Engineer: The target is the copper chaperone CopZ from Eubacteriales: MVEAKNSVSMSTRVGGLSDEGGKKEIEHNLMQVDGVQDVQVSLDEKKVTVNFDQTVISNDYILRTLNSLGYSPYIEY

The starting antibody Fv is: VH: QVQLQESGPGLVKPSETLSLTCTVSGFSLADYQVHWVRQAPGKGLEWLGVIFGGVTEIYNTPFTSRLTISVDTSKNQFSLKLSSVTAADTAVYYCARGVKNAFDHWGQGTLVTVSS VL: EIVLTQSPDFQSVTPKEKVTITCRASQSVDSKLHWYQQKPDQSPKLLIKHASTLDSGIPSRFSGSGSGTDFTLTINSLEAEDAATYYCQQSKLYSLTFGQGTKLEIK

This is the structural model for those sequences.
């Protein structure tokens, strides 16, 4: 029995996230991606946490998906 | 020239939060991966997590509930906070720069002892 | 998680000998396997990246080979200064993992 645990948790701060509409958009769209297992969005921290199967998708793919939805990662001053 | 240097208290009491800072020079935290790695006395190396692009964090699975890595790009510093420490968290803590997740530059390491 | 198992755990060696250290991965890491040297009371130092590429400034007596699950670090003519602990590390999958280490001592 192979019991490799391939799940990983990634958190990233994003721009463009300001309200419940954005939170729901991120949650809905990321949960449709093959390999994504869970999505948590914090409006207060402007942070998206994604648990995913890294043998199915990459962290880079998830970051590009967020960018294409208009929620690009950035450093806030 | 690339340099990394860890700083923080060497002694932390059980159940408290371990806090360390890594100060970097010779490169921008916005452009590189920076990692925390630790080594318990007489033991091997254990990867703790990475922050890259200054905003994206991935943690070693057993630490996801206790570990926070953060960055202050204006000071070229990044930090580690590890909550609810026990004696098992006694280790030398290293910060390291990554290129494609190979660690090409390391800090000198700082010993943190968890003891009453 | 990818487990890396090094062999041997410990080896006592004579200068000028050829030394071979192996690292076996629990699943393929392609060529995303790196080697570090750690001398007592020092930070690790990158020796070999991506299975076979020497890092800048590393003596040519060090070489790396392998792909997939089986990797080898070779020191062709051991110098006394090579007494250290050697670690492999994979970067194919998060969490990044290290082998348990191989300690080389001078006889």

Where do they meet?

Analyst: Every structure and binding effect here is inferred by computation, not observed. Numbering is sequential along each chain, with antibody residues marked VH or VL.

CDR-H2 lies along a target strand, where VH Val55 and VH Glu57 form backbone hydrogen bonds with Arg13 and Ser11. VH Val55 also rests on Tyr74 and Ile75. VH Thr56 packs against Met10 and Thr12, hydrogen-bonding to the latter, and VH Ile58 meets Met10 and Asn59. In CDR-L3, VL Leu93 and VL Tyr94 engage target Gln54. Each design builds on the best so far, the template.

Engineer: VH Tyr59 to Asp, VL Leu93 to Pro and VL Ser95 to Asp: good idea or bad?

Analyst: Bad idea; predicted binding drops. VH Tyr59 grazes target Ser9, and both VL residues touch Gln54. The variant has no reliable pose. Proline may distort CDR-L3, but its effect isn't isolated.

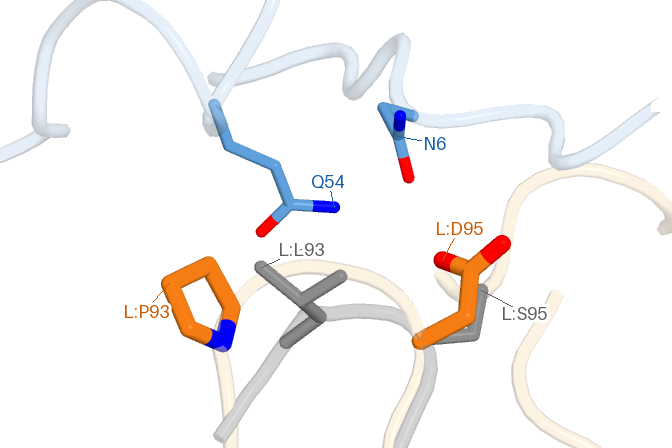
VL Leu93 to Pro and Ser95 to Asp on the template's pose, old side chains gray, new ones orange, and target Asn6 and Gln54 blue. These views use one predicted model apiece and draw its polar contacts as dashes; the text goes by what most predictions agree on, which may be fewer bonds.

Engineer: Does VH Gly53 to Ile help or hurt?

Analyst: It hurts predicted binding. This CDR-H2 glycine brushes target Ile75, and with isoleucine the placement becomes uncertain. The loop may need glycine's small size or flexibility.

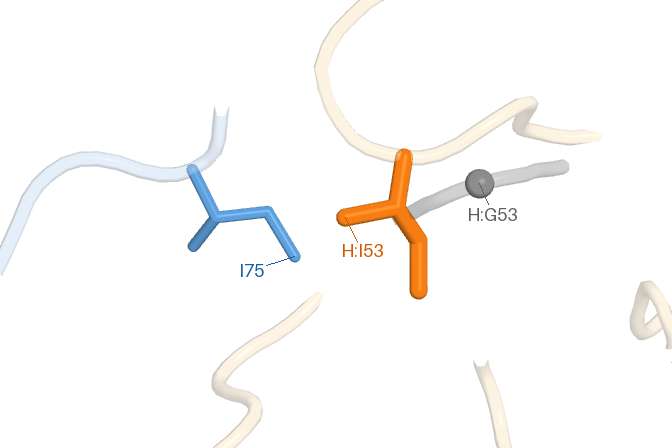
VH Gly53 to Ile on the template's pose, beside target Ile75.

Engineer: VH Gly53 to Leu, VL Asp30 to Ser and VL Leu93 to Asn: keep or toss?

Analyst: Toss; modelled binding worsens, with no dependable pose. Crowding at VH 53 or losing VL Leu93's packing against target Gln54 could be responsible. VL Asp30 has no steady contact to lose.

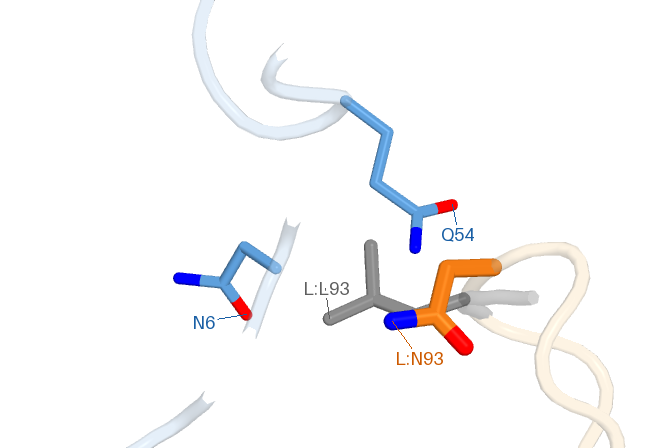
VL Leu93 to Asn on the template's pose, with target Asn6 and Gln54.

Engineer: Might VH Phe52 to Arg, Glu57 to Arg and Ile58 to Val bind more poorly?

Analyst: Yes, poorer binding is expected. The original residues contact target Met10, Ser11 and Asn59, while the variant finds no convincing pose. Added positive charge near target Arg13 and a shorter side chain against Met10 may both cost something.

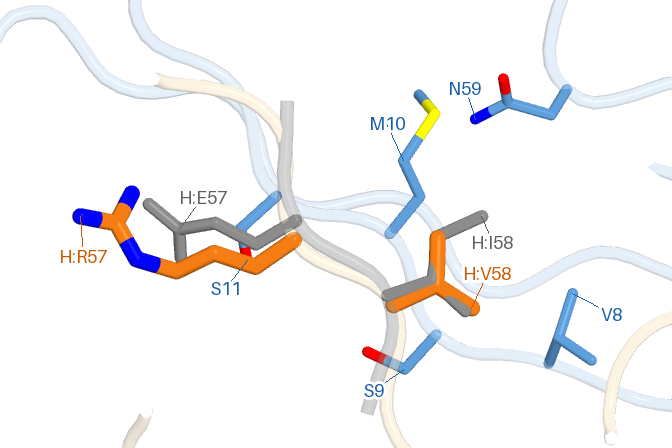
VH Glu57 to Arg and Ile58 to Val, with target Met10, Ser11 and Asn59.

Engineer: Should VH Gly53 to Asn, Gly54 to Asp and Val55 to Ile leave binding intact, or change it?

Analyst: Change it for the worse, the prediction says. These positions all border target Ile75, whose nonpolar side chain may not suit the polar newcomers. The new contacts are too uncertain to read.

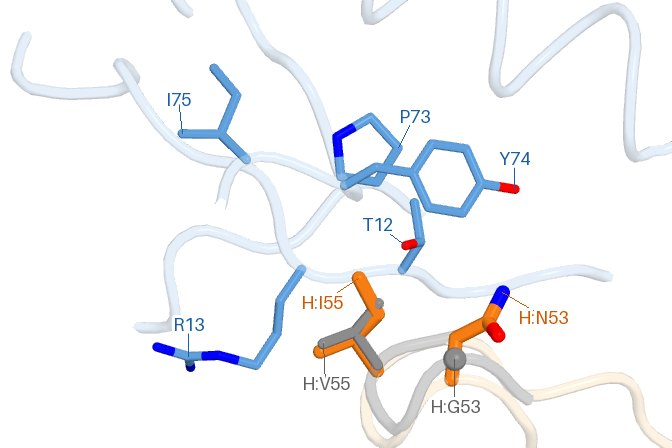
VH Val55 to Ile and Gly53 to Asn, with target Arg13, Tyr74 and Ile75.

Engineer: Would VH Phe52 to Asn, VH Ile58 to Asn and VL Leu93 to Thr raise or lower binding?

Analyst: Lower it, by prediction, and no clear pose emerges. Hydrophobic side chains touching target Asn59, Met10 and Gln54 become smaller and polar, which probably sacrifices packing.

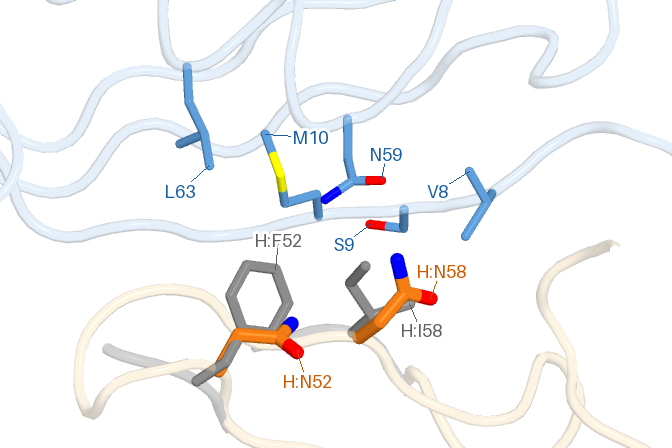
VH Ile58 to Asn and Phe52 to Asn on the template's pose, with target Met10, Asn59 and Leu63.

Engineer: VH Gly54 to Val, VH Val55 to Gly and VL Asp55 to His: good idea or bad?

Analyst: Bad idea; computed affinity falls and the pose is unsettled. Glycine cannot supply VH Val55's packing against target Tyr74 and Ile75, a plausible cause. VL Asp55, in CDR-L2, has no stable contact in the template.

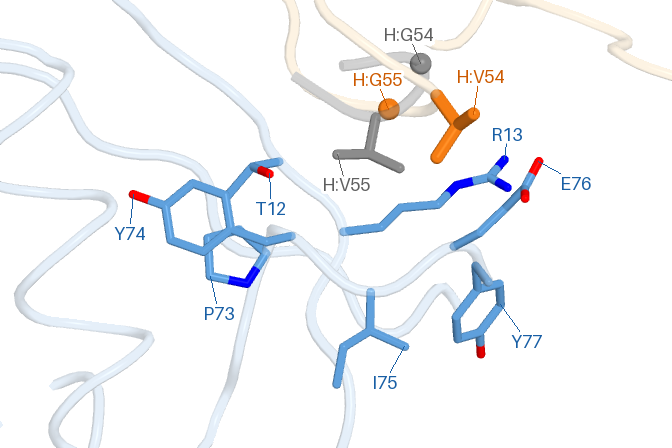
VH Val55 to Gly and Gly54 to Val, with target Arg13, Tyr74 and Ile75.

Engineer: Do VH Gln33 to Glu, VH Gly54 to Tyr and VL Ser95 to Asp help or hurt?

Analyst: They help predicted binding greatly, and this becomes the template. Where glycine only brushes target Ile75, VH Tyr54 packs against Glu76 and hydrogen-bonds to it. VH Val55 trades target Tyr74 for Tyr77, whose backbone gains a hydrogen bond with framework VH Thr73. VH 33 still lacks steady contact, and VL 95 still grazes Gln54. Tyrosine's reach toward the target's C-terminus is the likeliest explanation, though it isn't tested alone.

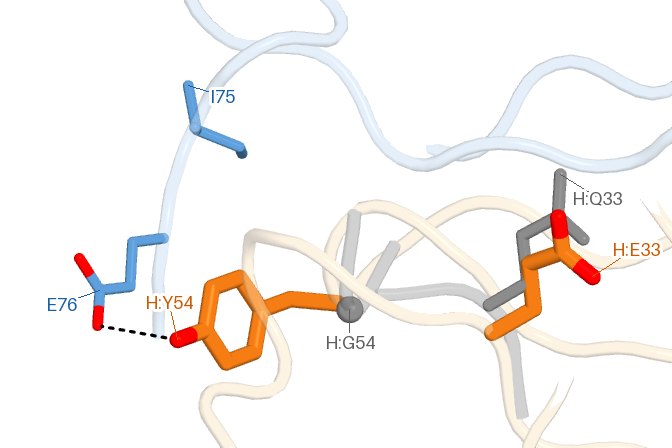
VH Gly54 to Tyr and Gln33 to Glu, with target Ile75 and Glu76.

Engineer: VH Val34 to Trp: keep or toss?

Analyst: Keep; modelled binding improves, giving a new template. Neither residue at this CDR-H1 position holds a target contact. However, VH Tyr54 shifts its packing from target Glu76 to Tyr77, and VH Thr73 loses its hydrogen bond, so the bulkier ring may reposition CDR-H2 indirectly.

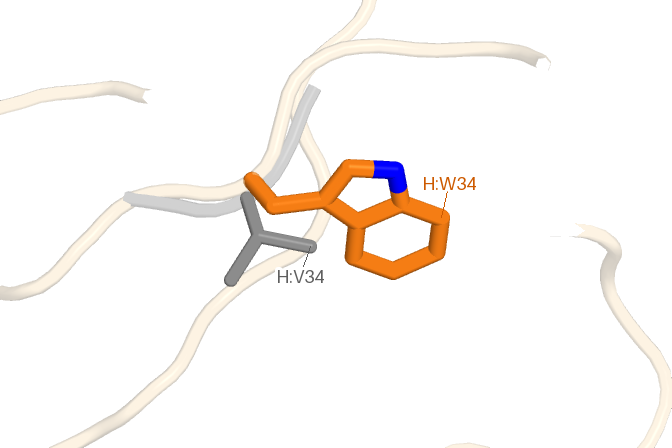
VH Val34 to Trp, with no target residue close enough to draw.

Engineer: Might VH Val55 to Arg, VH Thr56 to Met and VL Tyr94 to Thr bind more poorly?

Analyst: Yes, far poorer binding is expected, without a trustworthy pose. VH Thr56 now nestles among target Met10, Thr12 and Leu63, and methionine lacks its hydrogen-bonding hydroxyl. The arginine may repel target Arg13, and the VL ring that rests on Val8 is gone.

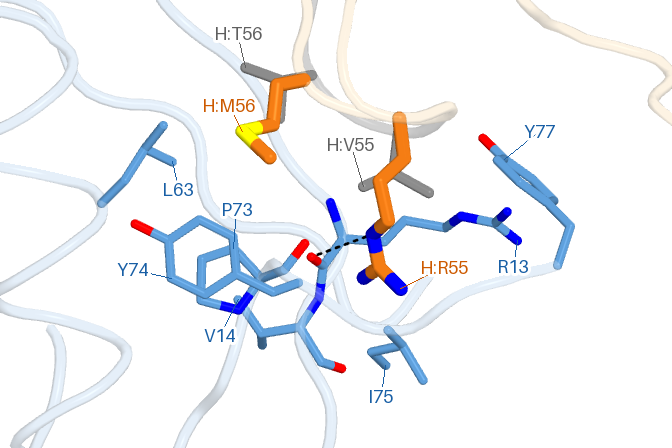
VH Val55 to Arg and Thr56 to Met, with target Arg13, Leu63 and Ile75.

Engineer: Should VH Thr56 to Asn, VH Tyr59 to Asp and VL Tyr94 to Ser leave binding intact?

Analyst: No, it is predicted to be much worse, and the pose changes. Neither new VH residue holds the target, so threonine's packing and bond to Thr12 disappear. VL 94 leaves target Val8 and Gln54 for Arg64, apparently a poor exchange.

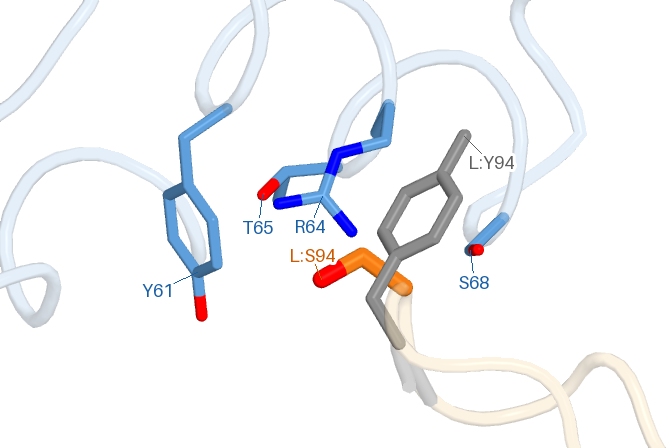
VL Tyr94 to Ser, with the old binder laid onto the new pose, near target Tyr61, Arg64, Thr65 and Ser68.

Engineer: Would VH Lys100 to Asp, VL Asp30 to Ser and VL Lys92 to Tyr raise or lower binding?

Analyst: Raise it, by prediction, so all three enter the template. These positions, in CDR-H3, L1 and L3, have no persistent target contact before or after. The contacts don't explain the gain.

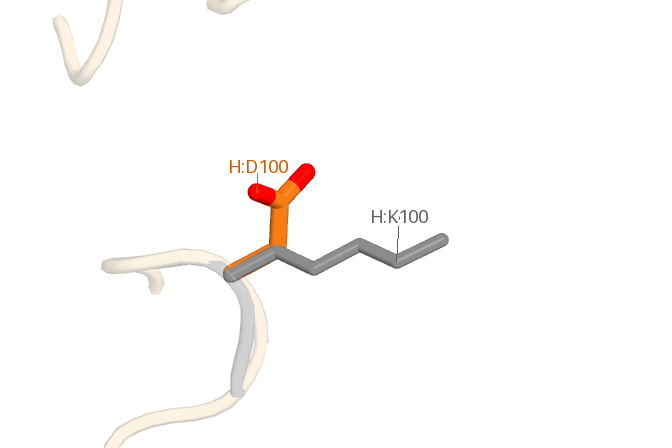
VH Lys100 to Asp, with no target residue near enough to show.

Engineer: VH Tyr54 to Leu, VL Asp55 to Gln and VL Tyr92 to Lys: good idea or bad?

Analyst: Bad idea; predicted binding drops. Leucine still meets target Tyr77, perhaps less well than an aromatic ring. Neither VL position makes steady contact, but restoring VL Lys92 undoes part of the previous design and may matter too.

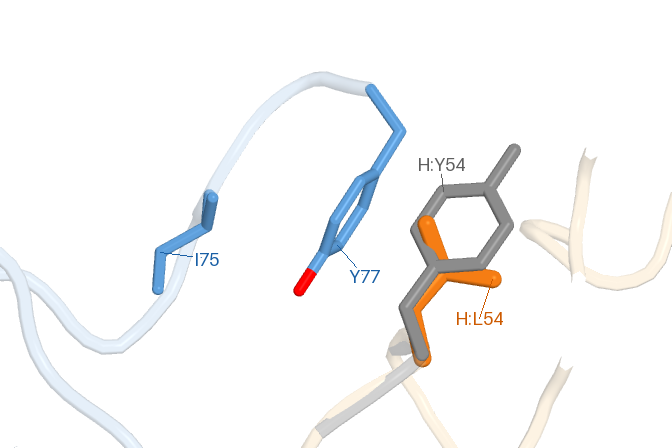
VH Tyr54 to Leu, with target Ile75 and Tyr77.

Engineer: Does VH Val55 to Gly alone help or hurt?

Analyst: It hurts computed binding badly. Valine pairs with target Arg13's backbone and packs against Arg13, Ile75 and Tyr77, whereas glycine merely skims Ser11, Thr12 and Ile75. VH Phe52 also loses target Leu63, and VH Tyr54 moves from Tyr77 to Leu63 and Tyr74. Valine's branched, strand-favoring side chain seems to hold the loop in register.

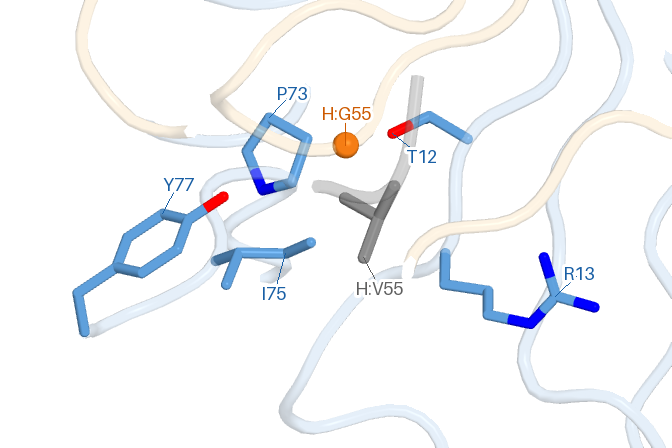
VH Val55 to Gly, with target Thr12, Arg13, Ile75 and Tyr77.

Engineer: VH Ala30 to Arg, Phe52 to Gln and Tyr54 to Pro: keep or toss?

Analyst: Toss; modelled binding worsens sharply. Aromatic packing against target Leu63 and Tyr77 gives way to glancing contacts with Asn59 and Ile75. Salt bridges appear from the previously unengaged VH 30 to target Glu76, and from VH Glu57 to Arg13, but apparently cannot compensate.

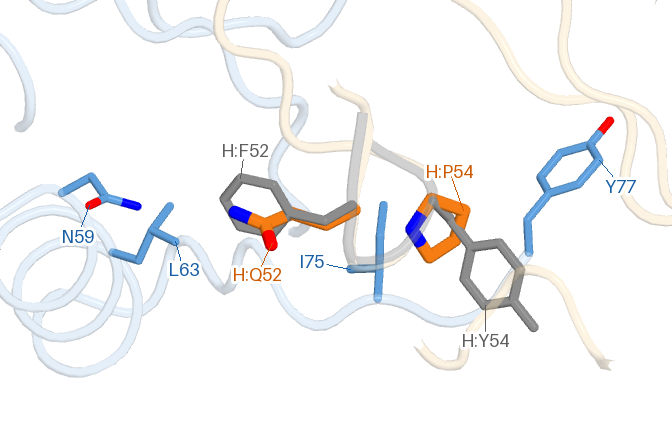
VH Tyr54 to Pro and Phe52 to Gln, with target Asn59, Leu63, Ile75 and Tyr77.

Engineer: Might VH Phe52 to Arg, VH Tyr54 to Gly and VL Asp55 to His bind more poorly?

Analyst: Yes, much poorer binding is expected. Arginine only grazes target Asn59 and Asp60, glycine makes a backbone hydrogen bond to Arg13, and VL 55 remains unengaged. Losing the rings against target Leu63 and Tyr77 again looks costly.

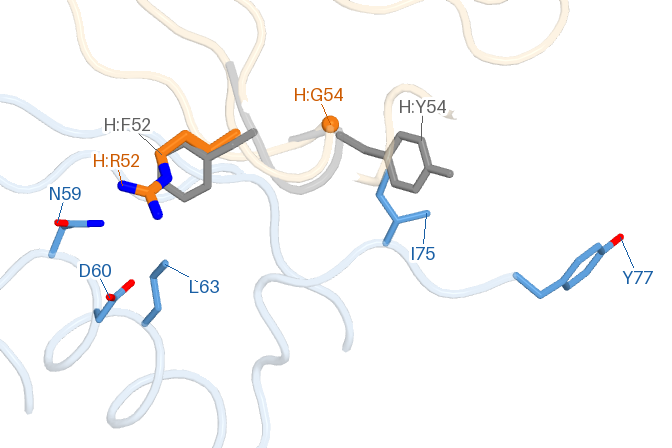
VH Tyr54 to Gly and Phe52 to Arg, with target Asn59, Asp60, Leu63 and Tyr77.

Engineer: Should VH Tyr54 to Gly, VH Val99 to Leu and VL Val29 to Leu leave binding intact, or change it?

Analyst: Change it, with a large predicted loss. VH 54 lets go of target Tyr77 and VH Phe52 of Leu63, although VH Thr73 regains its bond to Tyr77's backbone. The other mutated positions lack steady contacts either way, which points to the missing tyrosine without proving it.

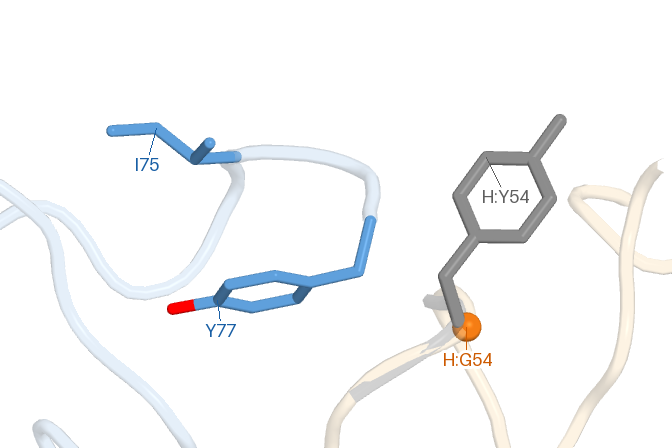
VH Tyr54 to Gly, with target Ile75 and Tyr77.

Engineer: Would VH Tyr54 to Gly, Val55 to Leu and Glu57 to Ile raise or lower binding?

Analyst: Lower it considerably, by prediction, leaving no credible pose. The ring against target Tyr77 goes, and the residues pairing with Arg13 and Ser11 change, possibly disturbing packing and backbone alignment together.

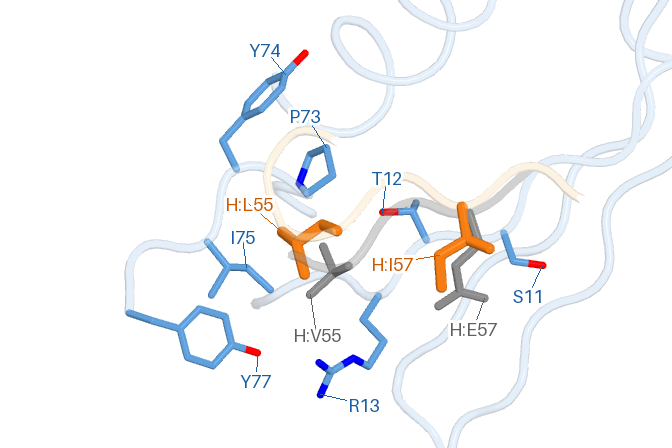
VH Val55 to Leu and Glu57 to Ile on the template's pose, with target Ser11, Arg13, Ile75 and Tyr77.

Engineer: Which design is best overall?

Analyst: The one carrying VH Gln33 to Glu, Val34 to Trp, Gly54 to Tyr and Lys100 to Asp, with VL Asp30 to Ser, Lys92 to Tyr and Ser95 to Asp. It is predicted to bind far better than the start, with a confidently modelled interface: VH: QVQLQESGPGLVKPSETLSLTCTVSGFSLADYEWHWVRQAPGKGLEWLGVIFGYVTEIYNTPFTSRLTISVDTSKNQFSLKLSSVTAADTAVYYCARGVDNAFDHWGQGTLVTVSS VL: EIVLTQSPDFQSVTPKEKVTITCRASQSVSSKLHWYQQKPDQSPKLLIKHASTLDSGIPSRFSGSGSGTDFTLTINSLEAEDAATYYCQQSYLYDLTFGQGTKLEIK

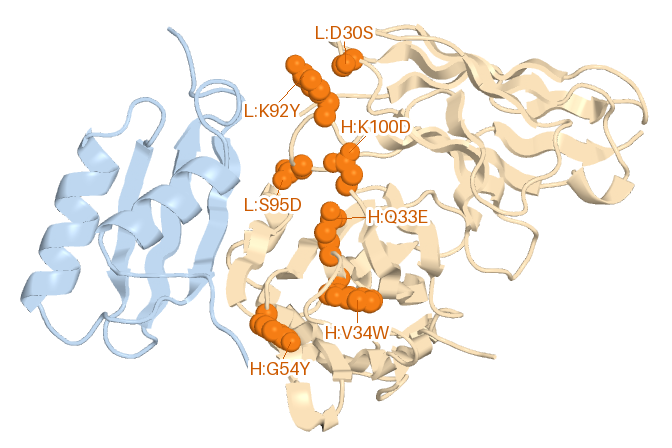
The final complex, with the target pale blue, the binder pale orange and side chains that differ from the start as orange spheres.

Engineer: What does this target want from a binder?

Analyst: The predictions favor a CDR-H2 whose backbone pairs with target Ser11 and Arg13 through VH 57 and VH 55, surrounded by close packing. The clearest evidence, from single mutations, supports valine over glycine at VH 55, glycine over isoleucine at VH 53, and tryptophan behind the interface at VH 34.

Combined mutations suggest aromatic rings at VH 52 and VH 54, for target Leu63 and Tyr77, a small hydroxyl-bearing threonine at VH 56 for Thr12, and hydrophobic isoleucine at VH 58 for Met10. VL Leu93 and VL Tyr94 cover target Gln54 and Val8, while VH Thr73 adds packing against Tyr77.

The predictions disfavor crowding VH 53, stripping the side chains from VH 54 or VH 55, and trading these packing residues for polar or charged ones, even when new salt bridges form.